Side-chain replacements in a nanobody against a putative Se/S carrier protein

The target, a putative Se/S carrier protein-like domain-containing protein from Denitrobacterium detoxificans (possibly just one domain of it): MRLFSGKTETALVVAFDSTASAFAFSDAAGPAGIEGRLVPTPRSLSAGCGMAWRGAPASRESVESLLAAEGIDDARIALLQLK

The starting binder, a nanobody of 125 residues: EVQLVESGGGLVQPGGSLRLSCAASGVTGRIWAMGWFRQAPGKGREFVATHSDVYGIIRTNYADSVKGRFTISRDNAGNSVYLQMNSLRAEDTAVYYCLFHTTDPDDPGDVDQYWGQGTQVTVSS

In silico complex, binder last:
């Protein structure tokens, strides 16, 4: 299922050092109303566990709040141009 | 239609072993990650183990609670994932779900995830 536009666009990307953190975040994001999906980590963010979360740039503050609420301290947030 | 079918669950005594299998059919995208989650009665779904292949980099990861006891593996065709569970404990009692993540190599924004229906593992004397 296509969640994203299919055109190159600015995306909010959260990269994680651990897979447990990636899944914990993704599982919490849905109930918190934060739309997004786990994706293979974009090549421009080649560090970490190979899993990243992608969502809309407007979600940045909600994402930061959720990371803090979940105690996730191994994440990095970036704005990237992705297809 | 994508279908994930888990098998290998059952009743086992503490200290015993089980091997879970999950087979995918109908997958048209590239499977870049496969994993196992579990849900005990009255608890949320808990991460257990993953196998991922991202740009040719293979990683396996485990929850701390299962490290050294559980091993995830994948068949050569990549459509099946396994969980070898050794030294089982009562706290491992749960429904175990497999999870596959896919992407379309021609459309990287087209990602999906698929869950199996679950297989029961019960560890009891």
């Amino acid at each position: 299922m296509r969640l994203f536009s299919g055109k190159t666009e600015t995306a909010l990307v959260v990269a994680f050092d651990s897979t447990a953190s990636a899944f914990a975040f993704s599982d919490a994001a849905g109930p918190a109303g934060i739309e997004g999906r786990l994706v293979p980590t974009p090549r421009s963010l080649s560090a970490g566990c190979g899993m990243a979360w992608r969502g809309a740039p407007a979600s940045r503050e909600s994402v930061e709040s959720l990371l803090a609420a979940e105690g996730i301290d191994d994440a990095r947030i970036a704005l990237l141009q992705l297809k | 239609e994508v279908q994930l079918v888990e098998s290998g669950g059952g009743l086992v005594q503490p200290g015993g072993s089980l091997r879970l299998s999950c087979a995918a059919s109908g997958v048209t995208g590239r499977i870049w990650a496969m994993g196992w989650f579990r849900q005990a009665p009255g608890k949320g779904r808990e991460f257990v183990a993953t196998h991922s292949d991202v740009y040719g980099i293979i990683r396996t990861n485990y929850a701390d609670s299962v490290k050294g006891r559980f091993t995830i593996s994948r068949d050569n065709a990549g459509n099946s994932v396994y969980l070898q569970m050794n030294s089982l404990r009562a706290e491992d009692t749960a429904v175990y779900y497999c999870l596959f993540h896919t992407t379309d190599p021609d459309d990287p924004g087209d990602v999906d995830q698929y869950w199996g229906q679950g297989t029961q593992v019960t560890v009891s004397s």

The site includes a target helix bearing T19, A20 and F23, a strand surface with R37, L38, V39, P40 and M51, and loops around R43 and G50. Initially, the binder's F37, F47, T50 and L99 surround target F23, and W32 of CDR1 covers the strand surface. CDR2 meets the loops, while CDR3 reaches the strand and both ends of the target chain. Numbering is sequential along each chain and follows no antibody scheme.

All structures and effects on binding described here come from a predictive model, with no laboratory measurement behind them. Each variant is made from, and compared with, the best design so far, called the baseline. Replacements are always in the binder.

After D112E, the binder is predicted to match the baseline in affinity. In CDR3, D112 touches target M1 and hydrogen-bonds to its backbone, whereas the longer glutamate finds no lasting partner. Binder Y55 and D110 also lose their bonds to the backbone of target T41 and M1, respectively. These contacts appear dispensable, and the baseline stays.

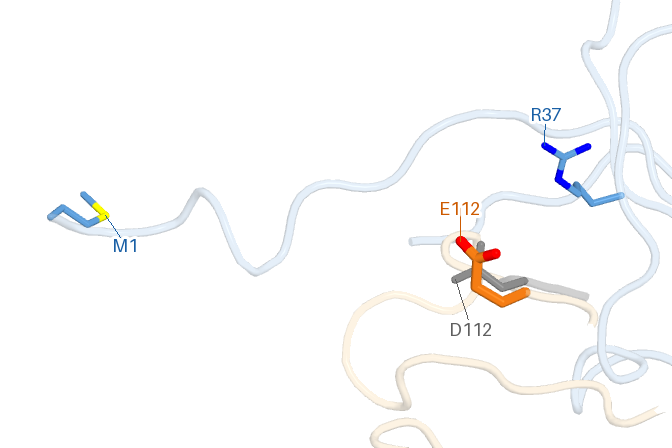
D112E near target M1 and R37, with the old side chain in gray, the new one in orange and target residues in blue. Only one of the repeated predictions is pictured each time, with dashes for its possible hydrogen bonds; the text goes by what most predictions agree on, which may be fewer bonds.

Given D107N, the model expects essentially unaltered binding. Removing this CDR3 charge ends a salt bridge with target R2, and the asparagine only grazes target G6. An exposed ion pair near a chain end often contributes little, which may be the case here. The aspartate is kept.

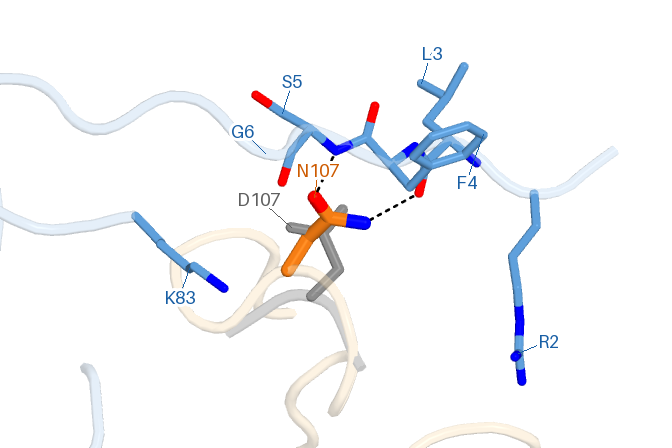
D107N near target R2, G6 and K83.

After T50L+S52T+Y55F+D110P, predicted affinity for the target is lower. In CDR2, L50 adds target M51 to its contacts with T19 and F23, T52 remains marginal, and F55 stays against target R43 without the hydroxyl that bonded to T41. P110 in CDR3 gives up the bond to target M1. Since the T41 and M1 bonds have already disappeared without cost, they hardly explain the decline. The set is dropped.

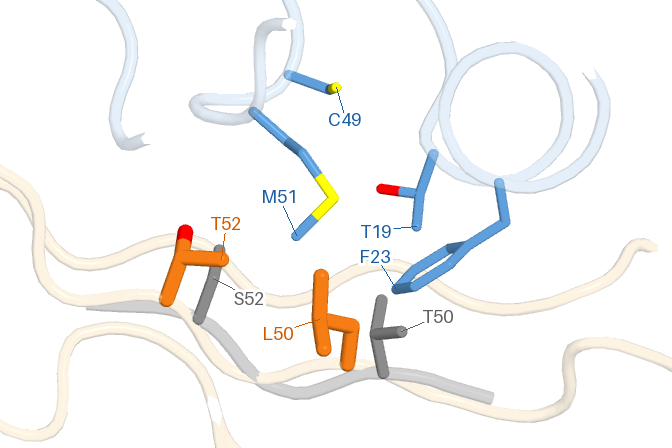
T50L and S52T near target T19, F23, C49 and M51.

The variant W32I+T50G+G109W+D110S is classed as strongly reducing predicted affinity. The model cannot place this binder reliably, so there are no new contacts to read. Plausibly, shrinking W32 and T50 strips surface from the strand and helix contacts, while tryptophan crowds a CDR3 position that held only glycine. These effects cannot be separated.

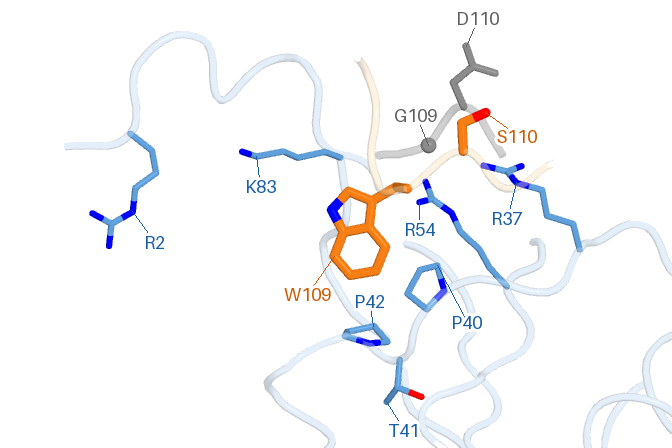
G109W and D110S near target R2, R37, R54 and K83.

After A33L+Y55G+P105V+D112E, the binder is expected to lose affinity relative to the baseline. L33 in CDR1 makes fuller contact with target M51, but G55 has no ring to lay against target R43, and neither V105 nor E112 holds a partner. D112E is neutral alone, so the missing ring is a reasonable suspect, although positions 33 and 105 may contribute.

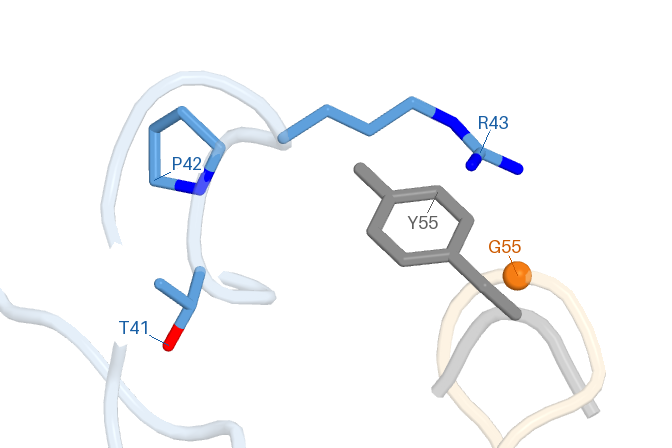
Y55G near target T41, P42 and R43.

Given V54L+R59D+H101I+D112T, the model expects diminished binding. In CDR2, L54 keeps target P40 but loses G50, and the short D59 cannot reproduce arginine's bond to the backbone of target G48. In CDR3, I101 moves from target L38 to F23, and T112 leaves M1. The whole binder shifts, drawing W32 off target L38, and new hydrogen bonds to target T19 and R37 apparently do not compensate.

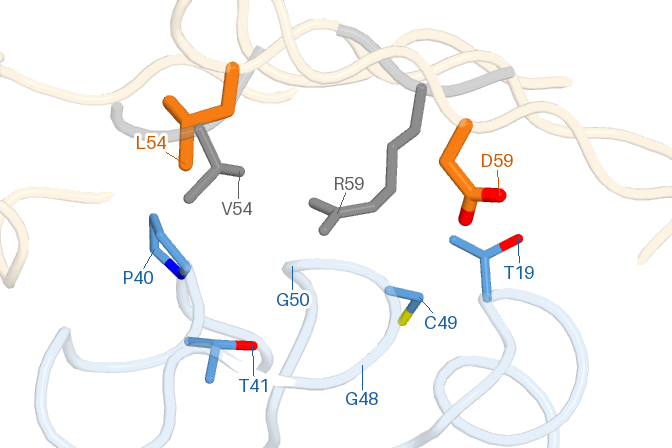
V54L and R59D near target T19, P40, G48, C49 and G50.

After G109D, the computed affinity is lower. Glycine only brushes the target, whereas aspartate forms salt bridges with target R37 and R54. However, it also sits close to the like charge of target E9, and binder D107 loses its bridge to target R2. Repulsion, or the loss of glycine's backbone freedom, may outweigh the new ion pairs. A charge has to suit its whole neighbourhood.

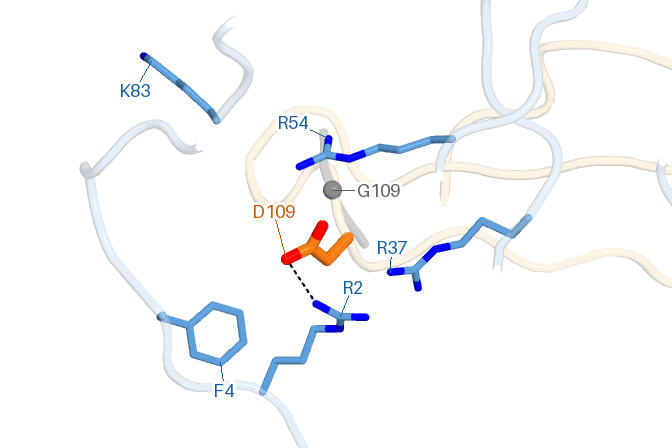
G109D near target R2, R37, R54 and K83.

The variant V54L+Y55F+D107Y+G109L falls far below the baseline in predicted affinity. No dependable bound arrangement emerges. Larger hydrophobic side chains at positions 54, 107 and 109 may fit poorly, particularly where CDR3 faces charged target residues, but without contacts this remains conjecture.

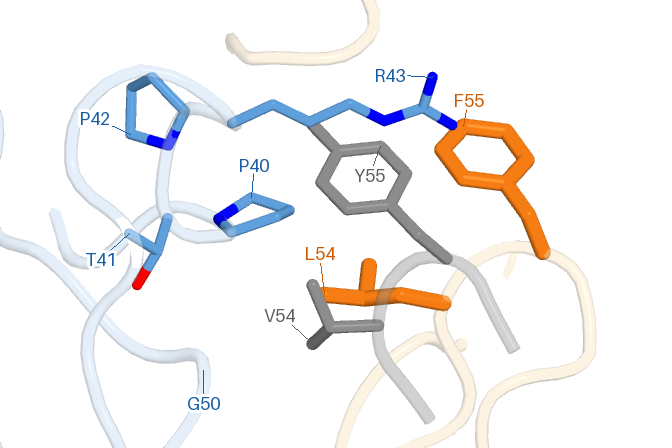
V54L and Y55F near target P40, T41, R43 and G50.

After D112R, the binder is predicted to show a loss in affinity. Arginine gives up the contact with target M1, but so does glutamate, which costs nothing. The difference is more likely the reversed charge, brought near a surface that already carries target R37. D112 stays.

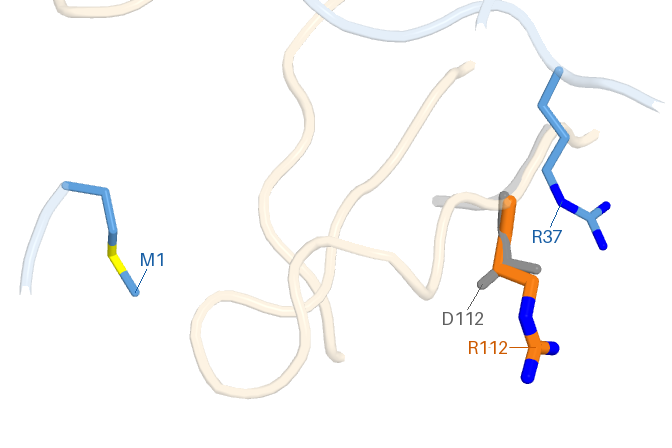
D112R near target M1 and R37.

Given S52E, the model expects improved binding. The CDR2 serine scarcely reaches target C49. Glutamate extends far enough to lie against target G50 and to hydrogen-bond with both its backbone and target T19, which probably ties the binder to loop and helix together. The bonds to target T41 and M1 disappear, yet the design gains overall. S52E enters the baseline.

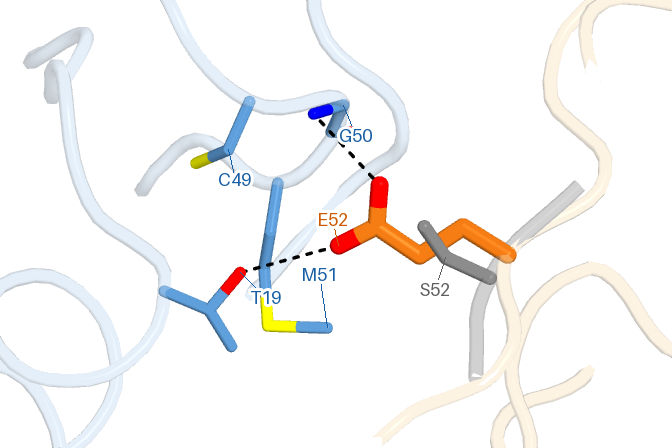
S52E near target T19, C49, G50 and M51.

After E52Q+R59N+H101Y+G109V, predicted affinity is much lower. Q52 touches target M51 but lacks glutamate's hydrogen bonds, N59 loses target C49, and binder V54 slips off target P40. Meanwhile Y101 spreads over target F23, L38 and M51, and V109 meets target R54. The added contact in CDR3 seems a poor exchange for a loosened CDR2, and the baseline stands.

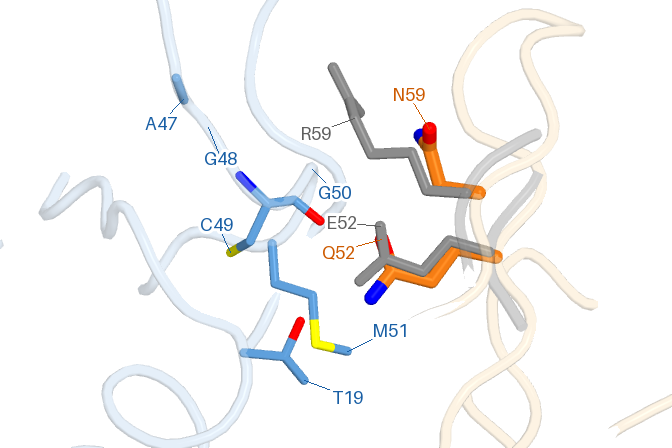
E52Q and R59N near target T19, C49, G50 and M51.

The variant H101L+T103V+V111T+Q113R is classed by the model as affinity-enhancing. All of these replacements lie in CDR3. L101 trades target L38 for M51, and V103 reaches target P40 where threonine had no steady partner. T111 stays beside target V39, bonds to the backbone of target L38, and uses its own backbone to bond with target R37. R113, replacing a glutamine that only grazed the helix, hydrogen-bonds to target S26 and pairs with D27. Nonpolar groups thus meet nonpolar surface and polar groups find partners, though the credit cannot be divided here. The whole set is carried forward.

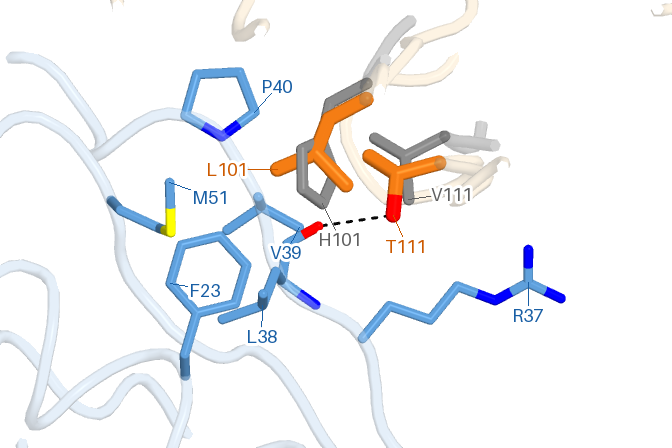
V111T and H101L near target R37, L38, V39 and M51.

After E52D+V54L+L101F+G109S, the binder is expected to show less affinity than this new baseline. The shorter D52 keeps the bond to target G50 but no longer reaches T19. L54 adds target T41, F101 adds F23 and L38, and S109 meets R54. Binder D112 loses a salt bridge that it makes with target R37 in the baseline. The lost polar links may matter more than the extra touching surface.

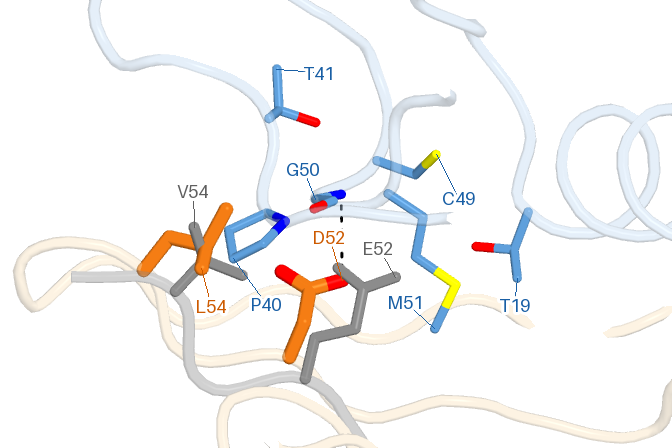
V54L and E52D near target T19, P40, T41 and G50.

Given Y55T+L101V+G109T+R113L, the model expects greatly diminished binding. T55 loses target R43, and L113 cannot keep arginine's polar links to target S26 and D27. V101 moves from target M51 to F23, T109 meets target V39, and binder E52 comes away from target G50. Framework R45 takes over the pairing with target D27, apparently too little to offset losses across both CDR2 and CDR3.

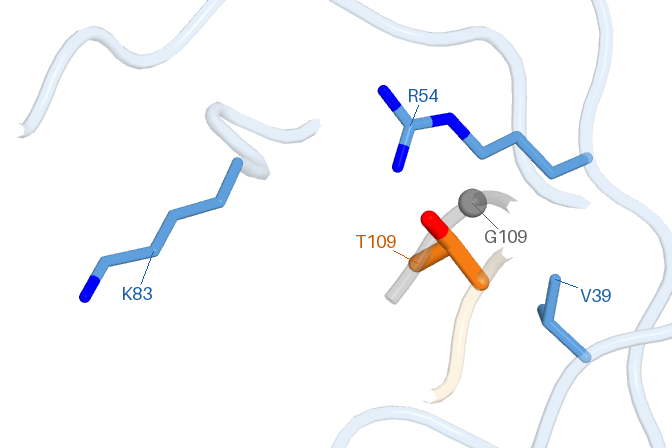
G109T near target V39, R54 and K83.

After T111V, the predicted affinity is lower. This reversal isolates one member of the adopted CDR3 set. Valine has nearly the shape of threonine and still lies against target R37 and V39, but the hydrogen bonds to target R37 and L38 vanish, as does the salt bridge from neighbouring D112. The hydroxyl probably secures this stretch of CDR3 along the strand. T111 stays.

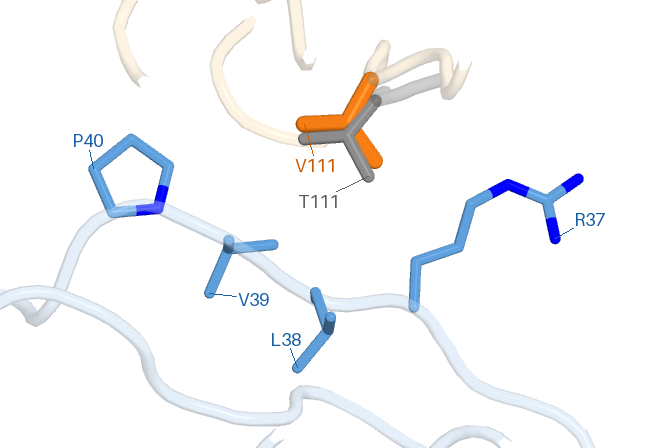
T111V near target R37, L38, V39 and P40.

The variant E52D+P105L+P108G+G109D is rated as sharply reducing predicted affinity. D52 now only skims target G50 and M51, L105 finds no partner, G108 loses target K83, and D109 hardly reaches target R37. Binder V103 and D112 also lose their partners. Removing the prolines may loosen CDR3, on top of a shortened side chain at 52 and a G109D replacement that was already unfavorable alone.

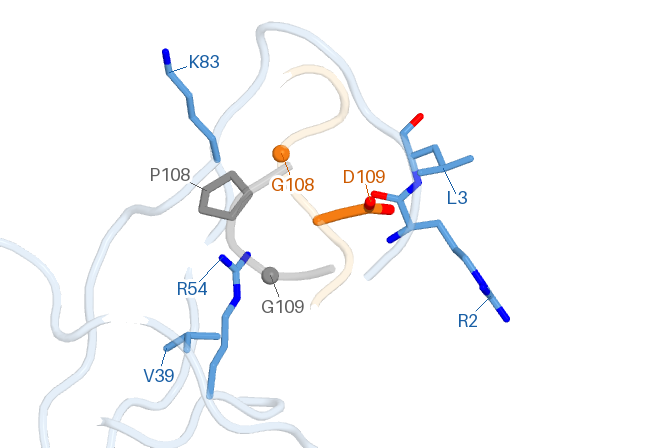
G109D and P108G near target V39, R54 and K83.

After W32Y+V54P+Y55M+L99D, the binder is predicted to suffer a large loss in affinity. Y32 gains a bond to the backbone of target G50 but uncovers L38 and V39, while binder E52 loses its hold on G50. P54 and M55 make no lasting contacts. D99 puts a charge where leucine lay against target F23, a poor chemical match. Several hydrophobic contacts weaken together, so none can be singled out.

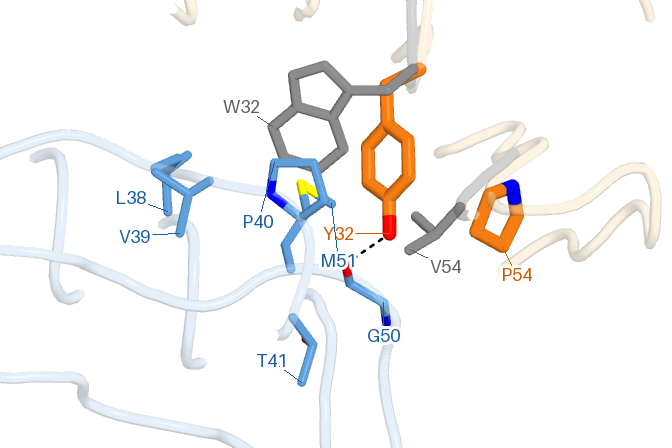
W32Y and V54P near target L38, V39, P40, G50 and M51.

Given V54A+Y55W+D107N+D110Q, the model expects improved binding. The small A54 retains target P40 and G50. W55 spans target P40 and R43, and its backbone bonds to R43, while binder R59 gains a bond to the backbone of target A47. N107 has no steady partner, and Q110 gives up a salt bridge that aspartate makes with target R37 in the baseline. A larger ring beside a smaller neighbour may seat CDR2 better, though no variant tests that pair alone. The set is adopted.

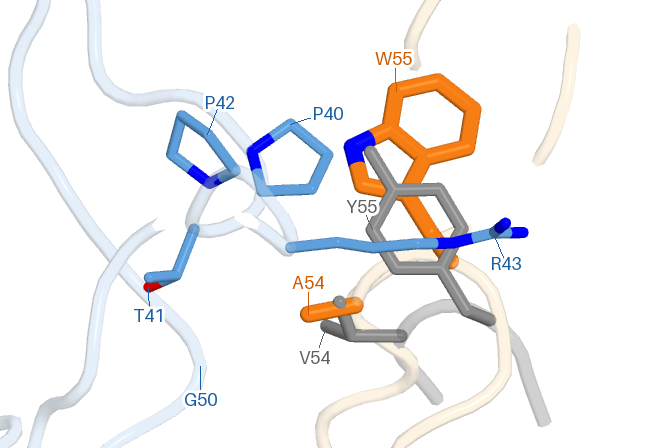
Y55W and V54A near target P40, R43 and G50.

The best design therefore carries S52E+V54A+Y55W+H101L+T103V+D107N+D110Q+V111T+Q113R. Its interface is modelled with confidence, and its predicted binding is far better than that of the starting nanobody.

Its sequence: EVQLVESGGGLVQPGGSLRLSCAASGVTGRIWAMGWFRQAPGKGREFVATHEDAWGIIRTNYADSVKGRFTISRDNAGNSVYLQMNSLRAEDTAVYYCLFLTVDPDNPGQTDRYWGQGTQVTVSS

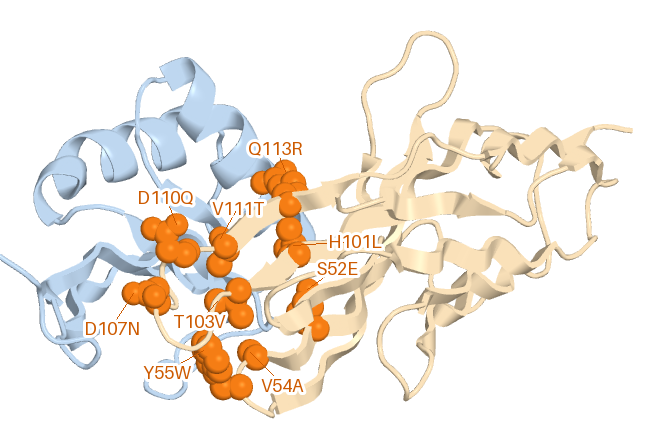
The final complex, with the target in pale blue, the binder in pale orange and side chains that differ from the start as orange spheres.

The predictions favor a binder that covers the target's hydrophobic surface with well-fitted side chains. Binder F37, F47, T50 and L99 surround target F23, while W32, L101 and V103 cover the patch formed by target L38, V39, P40 and M51. A large aromatic at position 55, next to a small residue at 54, suits target P40 and R43.

Around this core, the model favors polar groups of the right reach. The clearest cases, each tested alone, are glutamate at binder position 52, linking target T19 and G50, and threonine at 111, bonding along the strand at target R37 and L38. The best design also has R59 against the target's A47 to C49 loop, N61 bonded to target T19, D112 paired with target R37, and R113 at target S26 and D27. Contacts with target M1 and R2 appear expendable.

The predictions argue against a positive charge at binder position 112 and for keeping glycine at 109, where every variant with a side chain fares worse, though only aspartate is tested alone. With less certainty, because the evidence comes from combined replacements, they disfavor aspartate or glutamine at 52, leucine at 54, losing the ring at 55, and shrinking W32 or charging position 99.